The starting design is an antibody Fv that sits mainly against the C-terminal stretch of its target, thymidylate kinase from Photobacterium. Nothing here is measured: structures and binding effects alike are computational predictions.

Target: MVLSECRQLMSQHSFVEARLVHDFLSAGWSIHFIDYEGNDVPLTDTYGIPCSFDSLKQAEDQVNQVGECPVRIDSLFRFAER

Starting design: VH: EVQLVESGGGLVQPGGSLRLSCAASGFTFSSYYMSWVRQAPGKGLEWVSVISYSGSTYYADSVKGRFTISRHNSKNTLYLQMNSLRAEDTAVYYCAREILNDTVWGQGTTVTVSS VL: DIVMTQSPSFLSASVGDRVTITCRASQGISEGLAWYQQKPGKAPKLLIYAVSYLASGVPSRFSGSGSGTEFTLTISSLQPEDFATYYCQQNSSNNWPTFGQGTKLEIK

A model of the two together, with the target as the first chain:
């Protein structure tokens, strides 16, 4: 879902939280909005590709541009297999 | 209020087995990474095992092949099956809800491995 | 595994003092450094996440800084409730999460 659509849904109070998820393969942070039904709504570009941010600060700043909601930051060790 | 309550600790001989449980409440259990962290008497903290919300499991080298983490999402319960226990496994075992900015810990359950 | 080494391991200080605790990583880490406080008989409590962000409900006298391999927890004016053991912890992508050995902060 692109930025403008996410802003519209946020203004309608459709999201309960924003999840910041680190992707090892892209080496960046992605943003996933969660609605009241538990649906995962990723922030994407116009081609439907999830947006990627180089730092946690950049991702948090992007959430703030969508609107205010609780932020959950997922753990980084997703690929720490032994 | 988020709560994690560990149980199943006790005294066991080397080579024995125990199953730890962690009862979770106050949050959507199925949507979180859950972990076990231990602390030996007078020592620091060690991550033991992690389970993802999709069921992927991860283990410290010291317990790999002996310990099995699992979850039962409809019961809001995390488990740690500990087999082939050794004296160095003696510790307080904490259940933790894994998120970077708000990790929540239980009160711990004590495992003592002694002959 | 990334080895986290804290210094000092033991610190004696008075109420009102400014206290610093250093954590060194065996290799560079980026955003996944946390600080925990643990009191005797209690579970650890998160103080700082992502190097410098205060966890919810943590007093502003706590602060974190650092980058690469060197990280610092600072208590600007020590309070009676701050006497505890402090742990740094790294949670870096594709690395097993590890703790420092701890720093015990005692009343002078």
């Amino acid at each position: 879902m692109v930025l403008s659509e996410c802003r519209q849904l946020m203004s309608q109070h459709s999201f309960v939280e924003a999840r910041l998820v680190h992707d090892f393969l892209s080496a960046g942070w992605s943003i996933h909005f969660i609605d009241y039904e538990g649906n995962d709504v990723p922030l994407t570009d116009t081609y439907g590709i999830p947006c990627s941010f180089d730092s946690l600060k950049q991702a948090e700043d992007q959430v703030n541009q969508v609107g205010e909601c609780p932020v959950r930051i997922d753990s980084l060790f997703r690929f720490a297999e032994r | 209020e988020v709560q994690l309550v560990e149980s199943g600790g006790g005294l066991v001989q080397p080579g024995g087995s125990l199953r730890l449980s962690c009862a979770a409440s106050g949050f959507t259990f199925s949507s979180y990474y859950m972990s076990w962290v231990r602390q030996a008497p007078g020592k620091g903290l060690e991550w033991v095992s992690v389970i993802s919300y999709s069921g992927s499991t991860y283990y410290a080298d010291s317990v790999k092949g002996r310990f099995t983490i699992s979850r039962h999402n409809s019961k809001n319960t995390l488990y740690l099956q500990m087999n082939s226990l050794r004296a160095e496994d003696t510790a307080v075992y904490y259940c933790a809800r894994e998120i970077l900015n708000d990790t929540v810990w239980g009160q711990g359950t004590t495992v003592t491995v002694s002959s | 595994d990334i080895v986290m080494t804290q210094s000092p391991s033991f610190l004696s200080a008075s109420v009102g003092d400014r206290v610093t605790i250093t954590c060194r990583a065996s290799q560079g880490i980026s955003e996944g450094l946390a600080w925990y406080q643990q009191k005797p008989g209690k579970a650890p409590k998160l103080l700082i996440y992502a190097v410098s962000y205060l966890a919810s409900g943590v007093p502003s006298r706590f602060s974190g800084s650092g980058s690469g391999t060197e990280f610092t927890l600072t208590i600007s004016s020590l309070q009676p409730e701050d006497f505890a053991t402090y742990y740094c912890q790294q949670n870096s992508s594709n690395n097993w999460p590890t703790f420092g050995q701890g720093t015990k902060l005692e009343i002078k």

Binder residues are marked VH or VL and numbered sequentially along each chain; unmarked residues are the target's. VH L100 and VH N101 hydrogen-bond to the backbone of the strand spanning V71 to I73, while VH Y32 and VH I99 rest against R72. VH V50 and VL P97 meet F77 in the following loop, and VL E31 reaches W29 and L56.

## Design 1: VH 58

VH Y58→L is expected to raise affinity for the target. The tyrosine only grazes A80, whereas leucine lies against F77 and F79, and VH S52 and VH S56 also close on F79. A compact hydrophobic side chain probably fits these rings better. This becomes the parent sequence.

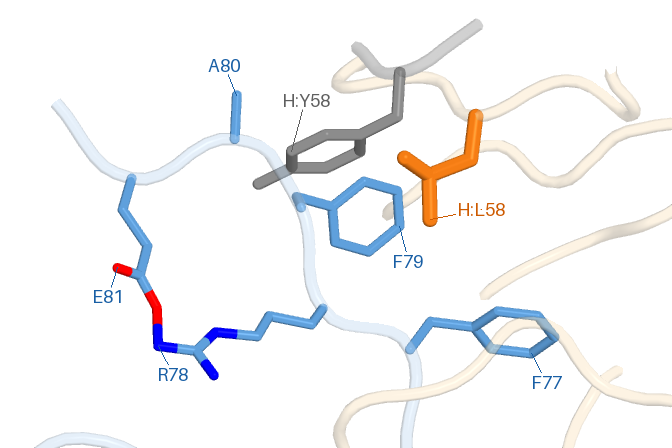
VH Y58→L near target residues F77 to E81, with the old side chain gray, the new one orange and the target blue. Only one of the repeated predictions is pictured each time, with dashes for its possible hydrogen bonds; the description keeps to bonds found in a majority of the models.

## Design 2: VH 32, 33 and 50

With VH Y32→W, VH Y33→W and VH V50→L present, the predicted hold on the target loosens greatly. The original residues cover R72, F77 and F79, but the variant cannot be placed reliably. Enlarging all three may crowd the interface, though none can be singled out.

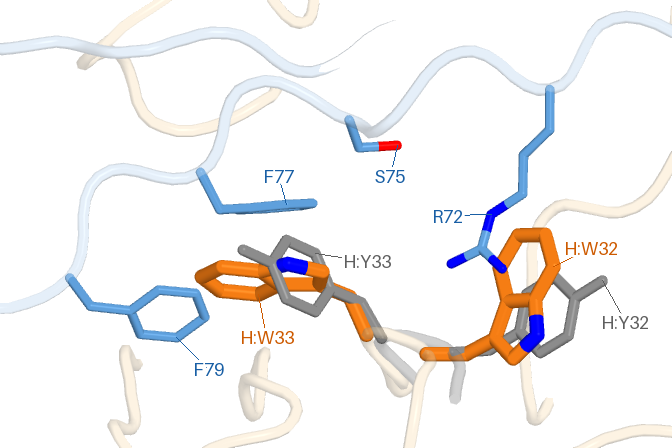
VH Y32→W and VH Y33→W laid onto the parent's pose, beside R72, S75, F77 and F79.

## Design 3: VH 33

The VH Y33→D variant, modelled with the target, is seemingly a stronger binder. Aspartate gives up the tyrosine's contact with F77, keeps F79 and hydrogen-bonds to S75, while VH L100 gains L76. A short hydrogen-bond acceptor appears to suit this spot beside the serine hydroxyl. The replacement is carried forward.

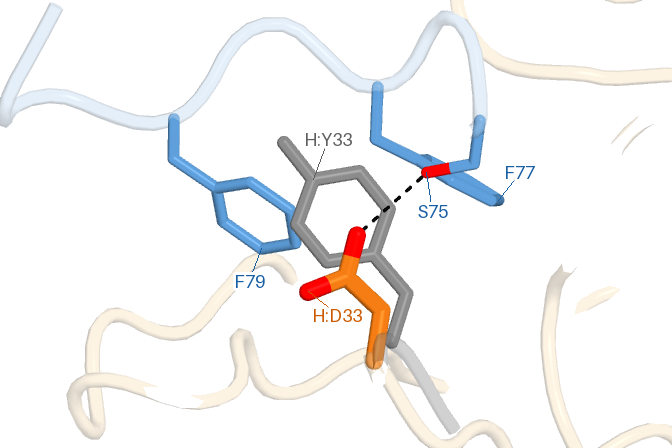
VH Y33→D with S75, F77 and F79.

## Design 4: VH 50 and 58, VL 92

Together, VH V50→L, VH L58→R and VL S92→Q are expected to lower affinity. Both original VH residues touch F77 and F79; now the leucine reaches only F77 and the arginine only F79. VL 92 stays clear of the target. Thinner hydrophobic cover over the rings is a plausible cause, and the parent sequence stands.

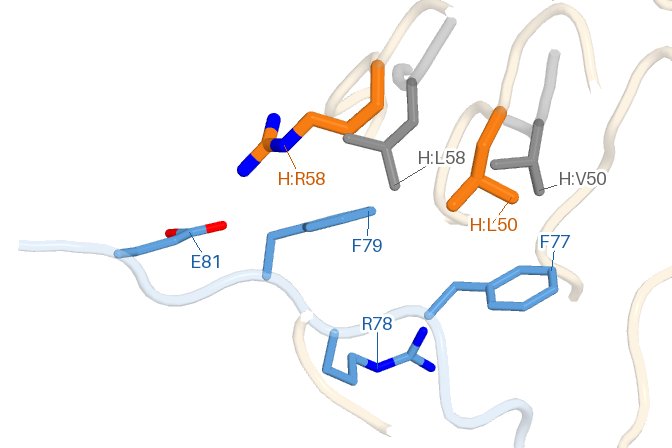
VH L58→R and VH V50→L with F77, R78, F79 and E81.

## Design 5: VH 100 and VL 91

Given VH L100→I and VL N91→H, the binder's hold is predicted to loosen. Isoleucine keeps the backbone pairing with I73 and adds D74 and S75. Histidine extends from L76 to S75 and F77, bonding to the L76 backbone. These broader contacts do not explain the decline, and the pair is dropped.

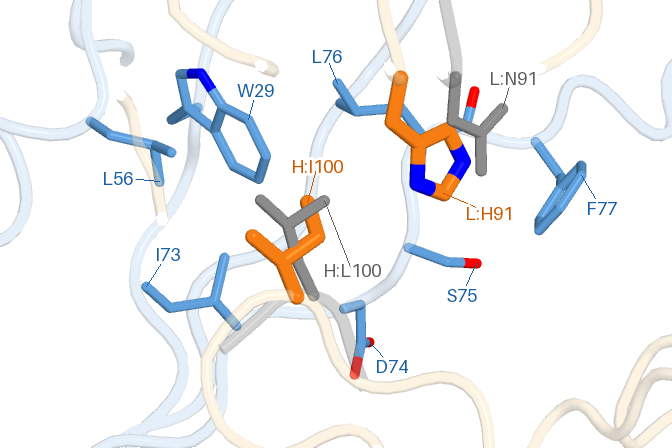
VH L100→I and VL N91→H among W29, L56 and I73 to F77.

## Design 6: VH 100

The variant with VH L100→I alone is seemingly a weaker binder in the model. Isoleucine again spreads along I73 to L76, and VL N91 loses L76. Branching next to the backbone may fit this site less well than leucine's shape, which could also account for design 5. Leucine stays.

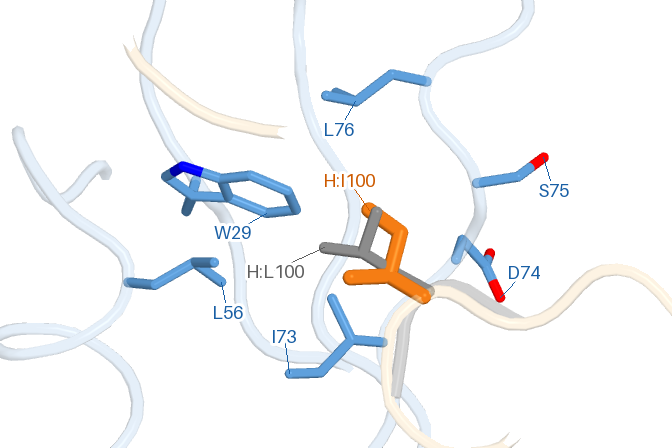
VH L100→I with W29, L56 and I73 to L76.

## Design 7: VH 100 and VL 92

VH L100→I with VL S92→I is expected to lower affinity sharply. VL I92 brushes L76, which the serine did not, but VH I100 and VL N91 both lose that residue, and VH D33 leaves F79. The combination may unsettle the target loop's fit. Neither replacement is kept.

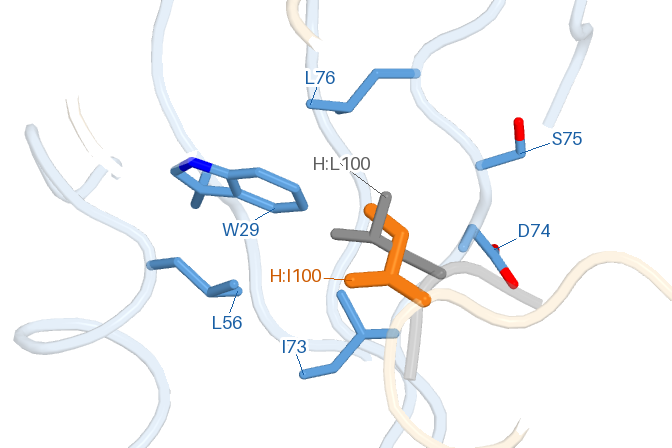
VH L100→I in this design, beside W29, L56 and I73 to L76.

## Design 8: VH 51 and VL 91

With VH I51→Y and VL N91→Y in place, the computed hold loosens greatly. In the parent sequence, the isoleucine skims F79 and the asparagine rests on L76; the variant has no dependable binding orientation. Either ring may be too bulky, and both are discarded.

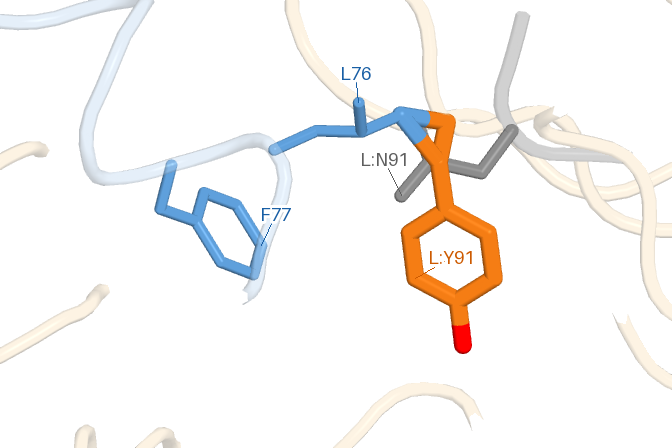
VL N91→Y with L76 and F77.

## Design 9: VL 53 and 92

Modelled in the complex, the variant with VL Y53→T and VL S92→R is seemingly a much weaker binder. Threonine loses the tyrosine's contact with E60 on the helix, and arginine finds no steady partner. The binder shifts, and VL N94 loses its hydrogen bond to R78. Which replacement drives this is unresolved; the parent sequence remains.

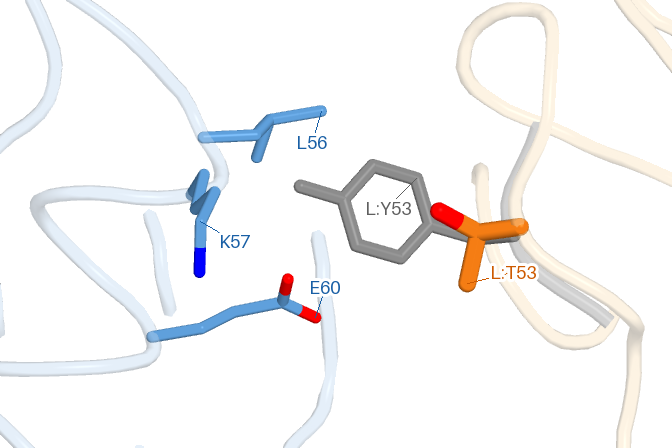
VL Y53→T near L56, K57 and E60.

## Design 10: VL 91

VL N91→H is expected to leave affinity essentially intact. Histidine keeps L76, adds F77 and hydrogen-bonds to the F77 backbone. The site seems to tolerate a modest polar ring without rewarding the extra contact, so the parent sequence is unchanged.

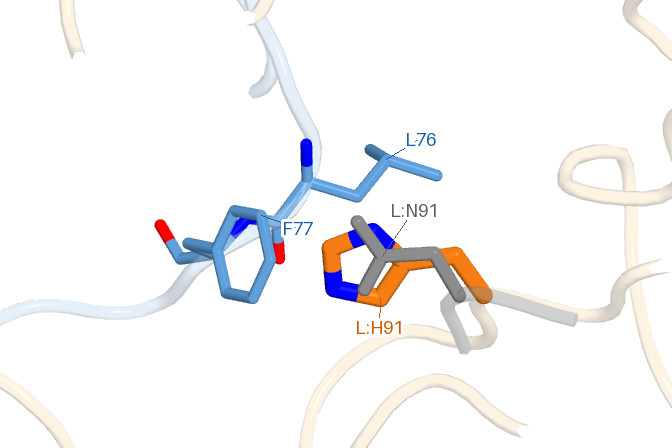
VL N91→H with L76 and F77.

## Design 11: VH 99 and VL 53

Provided VH I99→V and VL Y53→M are present, the hold is predicted to tighten. Both touch their partners, R72 and E60 respectively, more lightly than before, while VL Y49 gains a hydrogen bond to E60. The slimmer side chains may let that bond form, though their shares cannot be separated. Both enter the parent sequence.

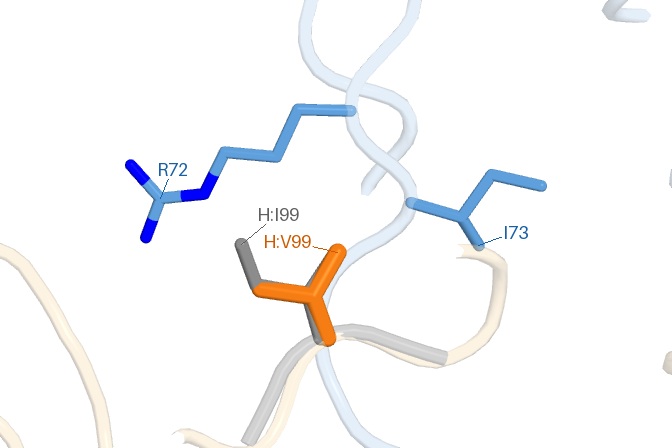
VH I99→V with R72 and I73.

## Design 12: VL 91

The modelled VL N91→D variant is seemingly a far weaker binder. Where asparagine rests on L76, aspartate bonds to S75 and the loop backbone. However, VH D33 loses its own bond to S75, and VH W47 and VH E98 lose F77. Burying another negative charge here is probably costly, and the replacement is dropped.

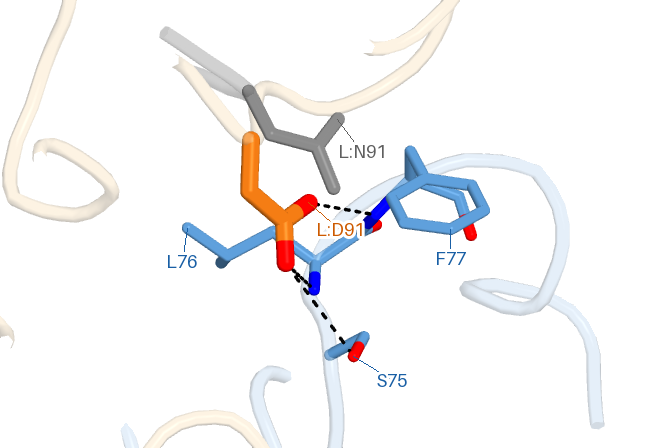
VL N91→D with S75, L76 and F77.

## Design 13: VH 52, 56 and 101

VH S52→K, VH S56→T and VH N101→S are together expected to lower affinity greatly. The original serines flank F79, and the asparagine bonds to the V71 and I73 backbone. No trustworthy complex emerges; crowding at F79 or loss of the strand anchor could be responsible. The parent sequence stands.

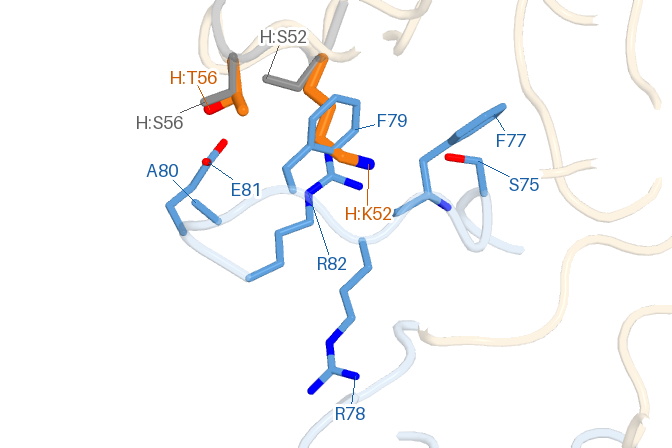
VH S52→K and VH S56→T laid onto the parent's pose, beside S75 and F77 to R82.

## Design 14: VH 51, VL 32 and 97

With VH I51→A, VL G32→A and VL P97→K present, the predicted hold loosens. VH 51 loses its faint contact with F79, VL 32 still skims L76, and lysine succeeds proline against F77. A flexible, charged residue may serve that ring poorly, but its effect is not isolated. None is kept.

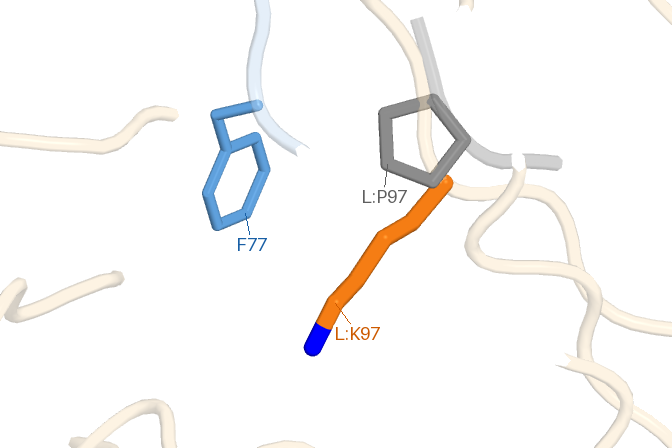
VL P97→K with F77.

## Design 15: VL 91, 92 and 93

The variant with VL N91→H, VL S92→I and VL S93→A, modelled with the target, is seemingly a stronger binder. Histidine adds F77 to L76. Neither serine had a steady partner, but isoleucine now brushes L76 and alanine meets H22 and F24. Since histidine alone made little difference earlier, the gain may come from its nonpolar neighbours or the combination. All three are retained.

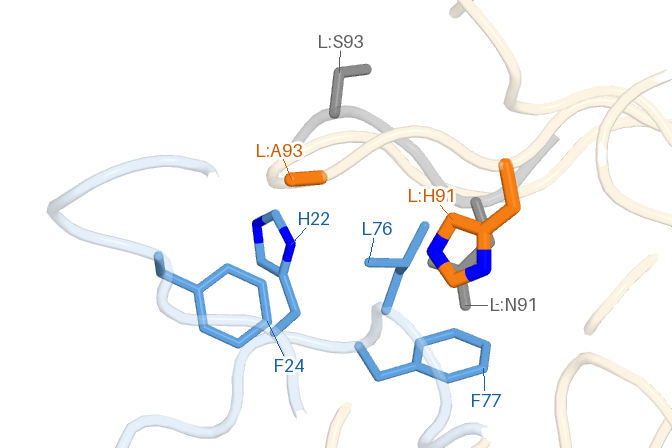
VL N91→H and VL S93→A with H22, F24, L76 and F77.

## What the target asks of a binder

Design 15 is the best overall, predicted to bind far better than the start. It carries VH Y33→D, Y58→L and I99→V, with VL Y53→M, N91→H, S92→I and S93→A.

Final design: VH: EVQLVESGGGLVQPGGSLRLSCAASGFTFSSYDMSWVRQAPGKGLEWVSVISYSGSTLYADSVKGRFTISRHNSKNTLYLQMNSLRAEDTAVYYCAREVLNDTVWGQGTTVTVSS VL: DIVMTQSPSFLSASVGDRVTITCRASQGISEGLAWYQQKPGKAPKLLIYAVSMLASGVPSRFSGSGSGTEFTLTISSLQPEDFATYYCQQHIANNWPTFGQGTKLEIK

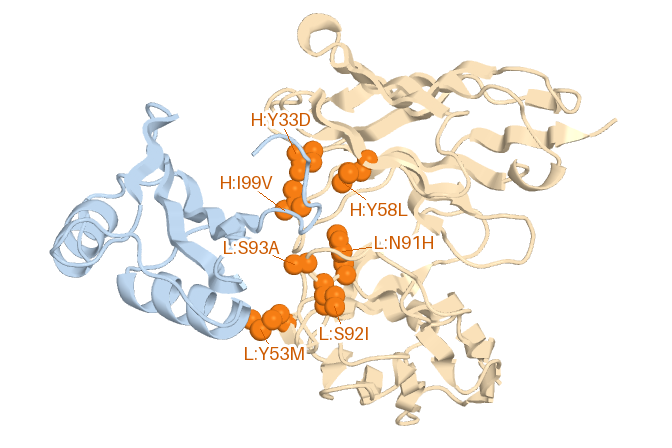
The final complex, with the target pale blue, the binder pale orange and side chains differing from the start as orange spheres.

The predictions favor compact hydrophobic cover for F77 and F79, supplied by VH V50, VH L58 and VL P97, with short polar residues at VH 33, 52 and 56. Along the strand, they favor leucine at VH 100 and retain the backbone bonds of VH N101. At the edges, the best model pairs VL E31 with W29, VL Y49 with E60, and a small nonpolar VL 93 with H22 and F24.

They disfavor isoleucine at VH 100, aspartate at VL 91, and combinations that bring large rings or long positive side chains near the phenylalanine loop. Fit appears to matter more here than added contact.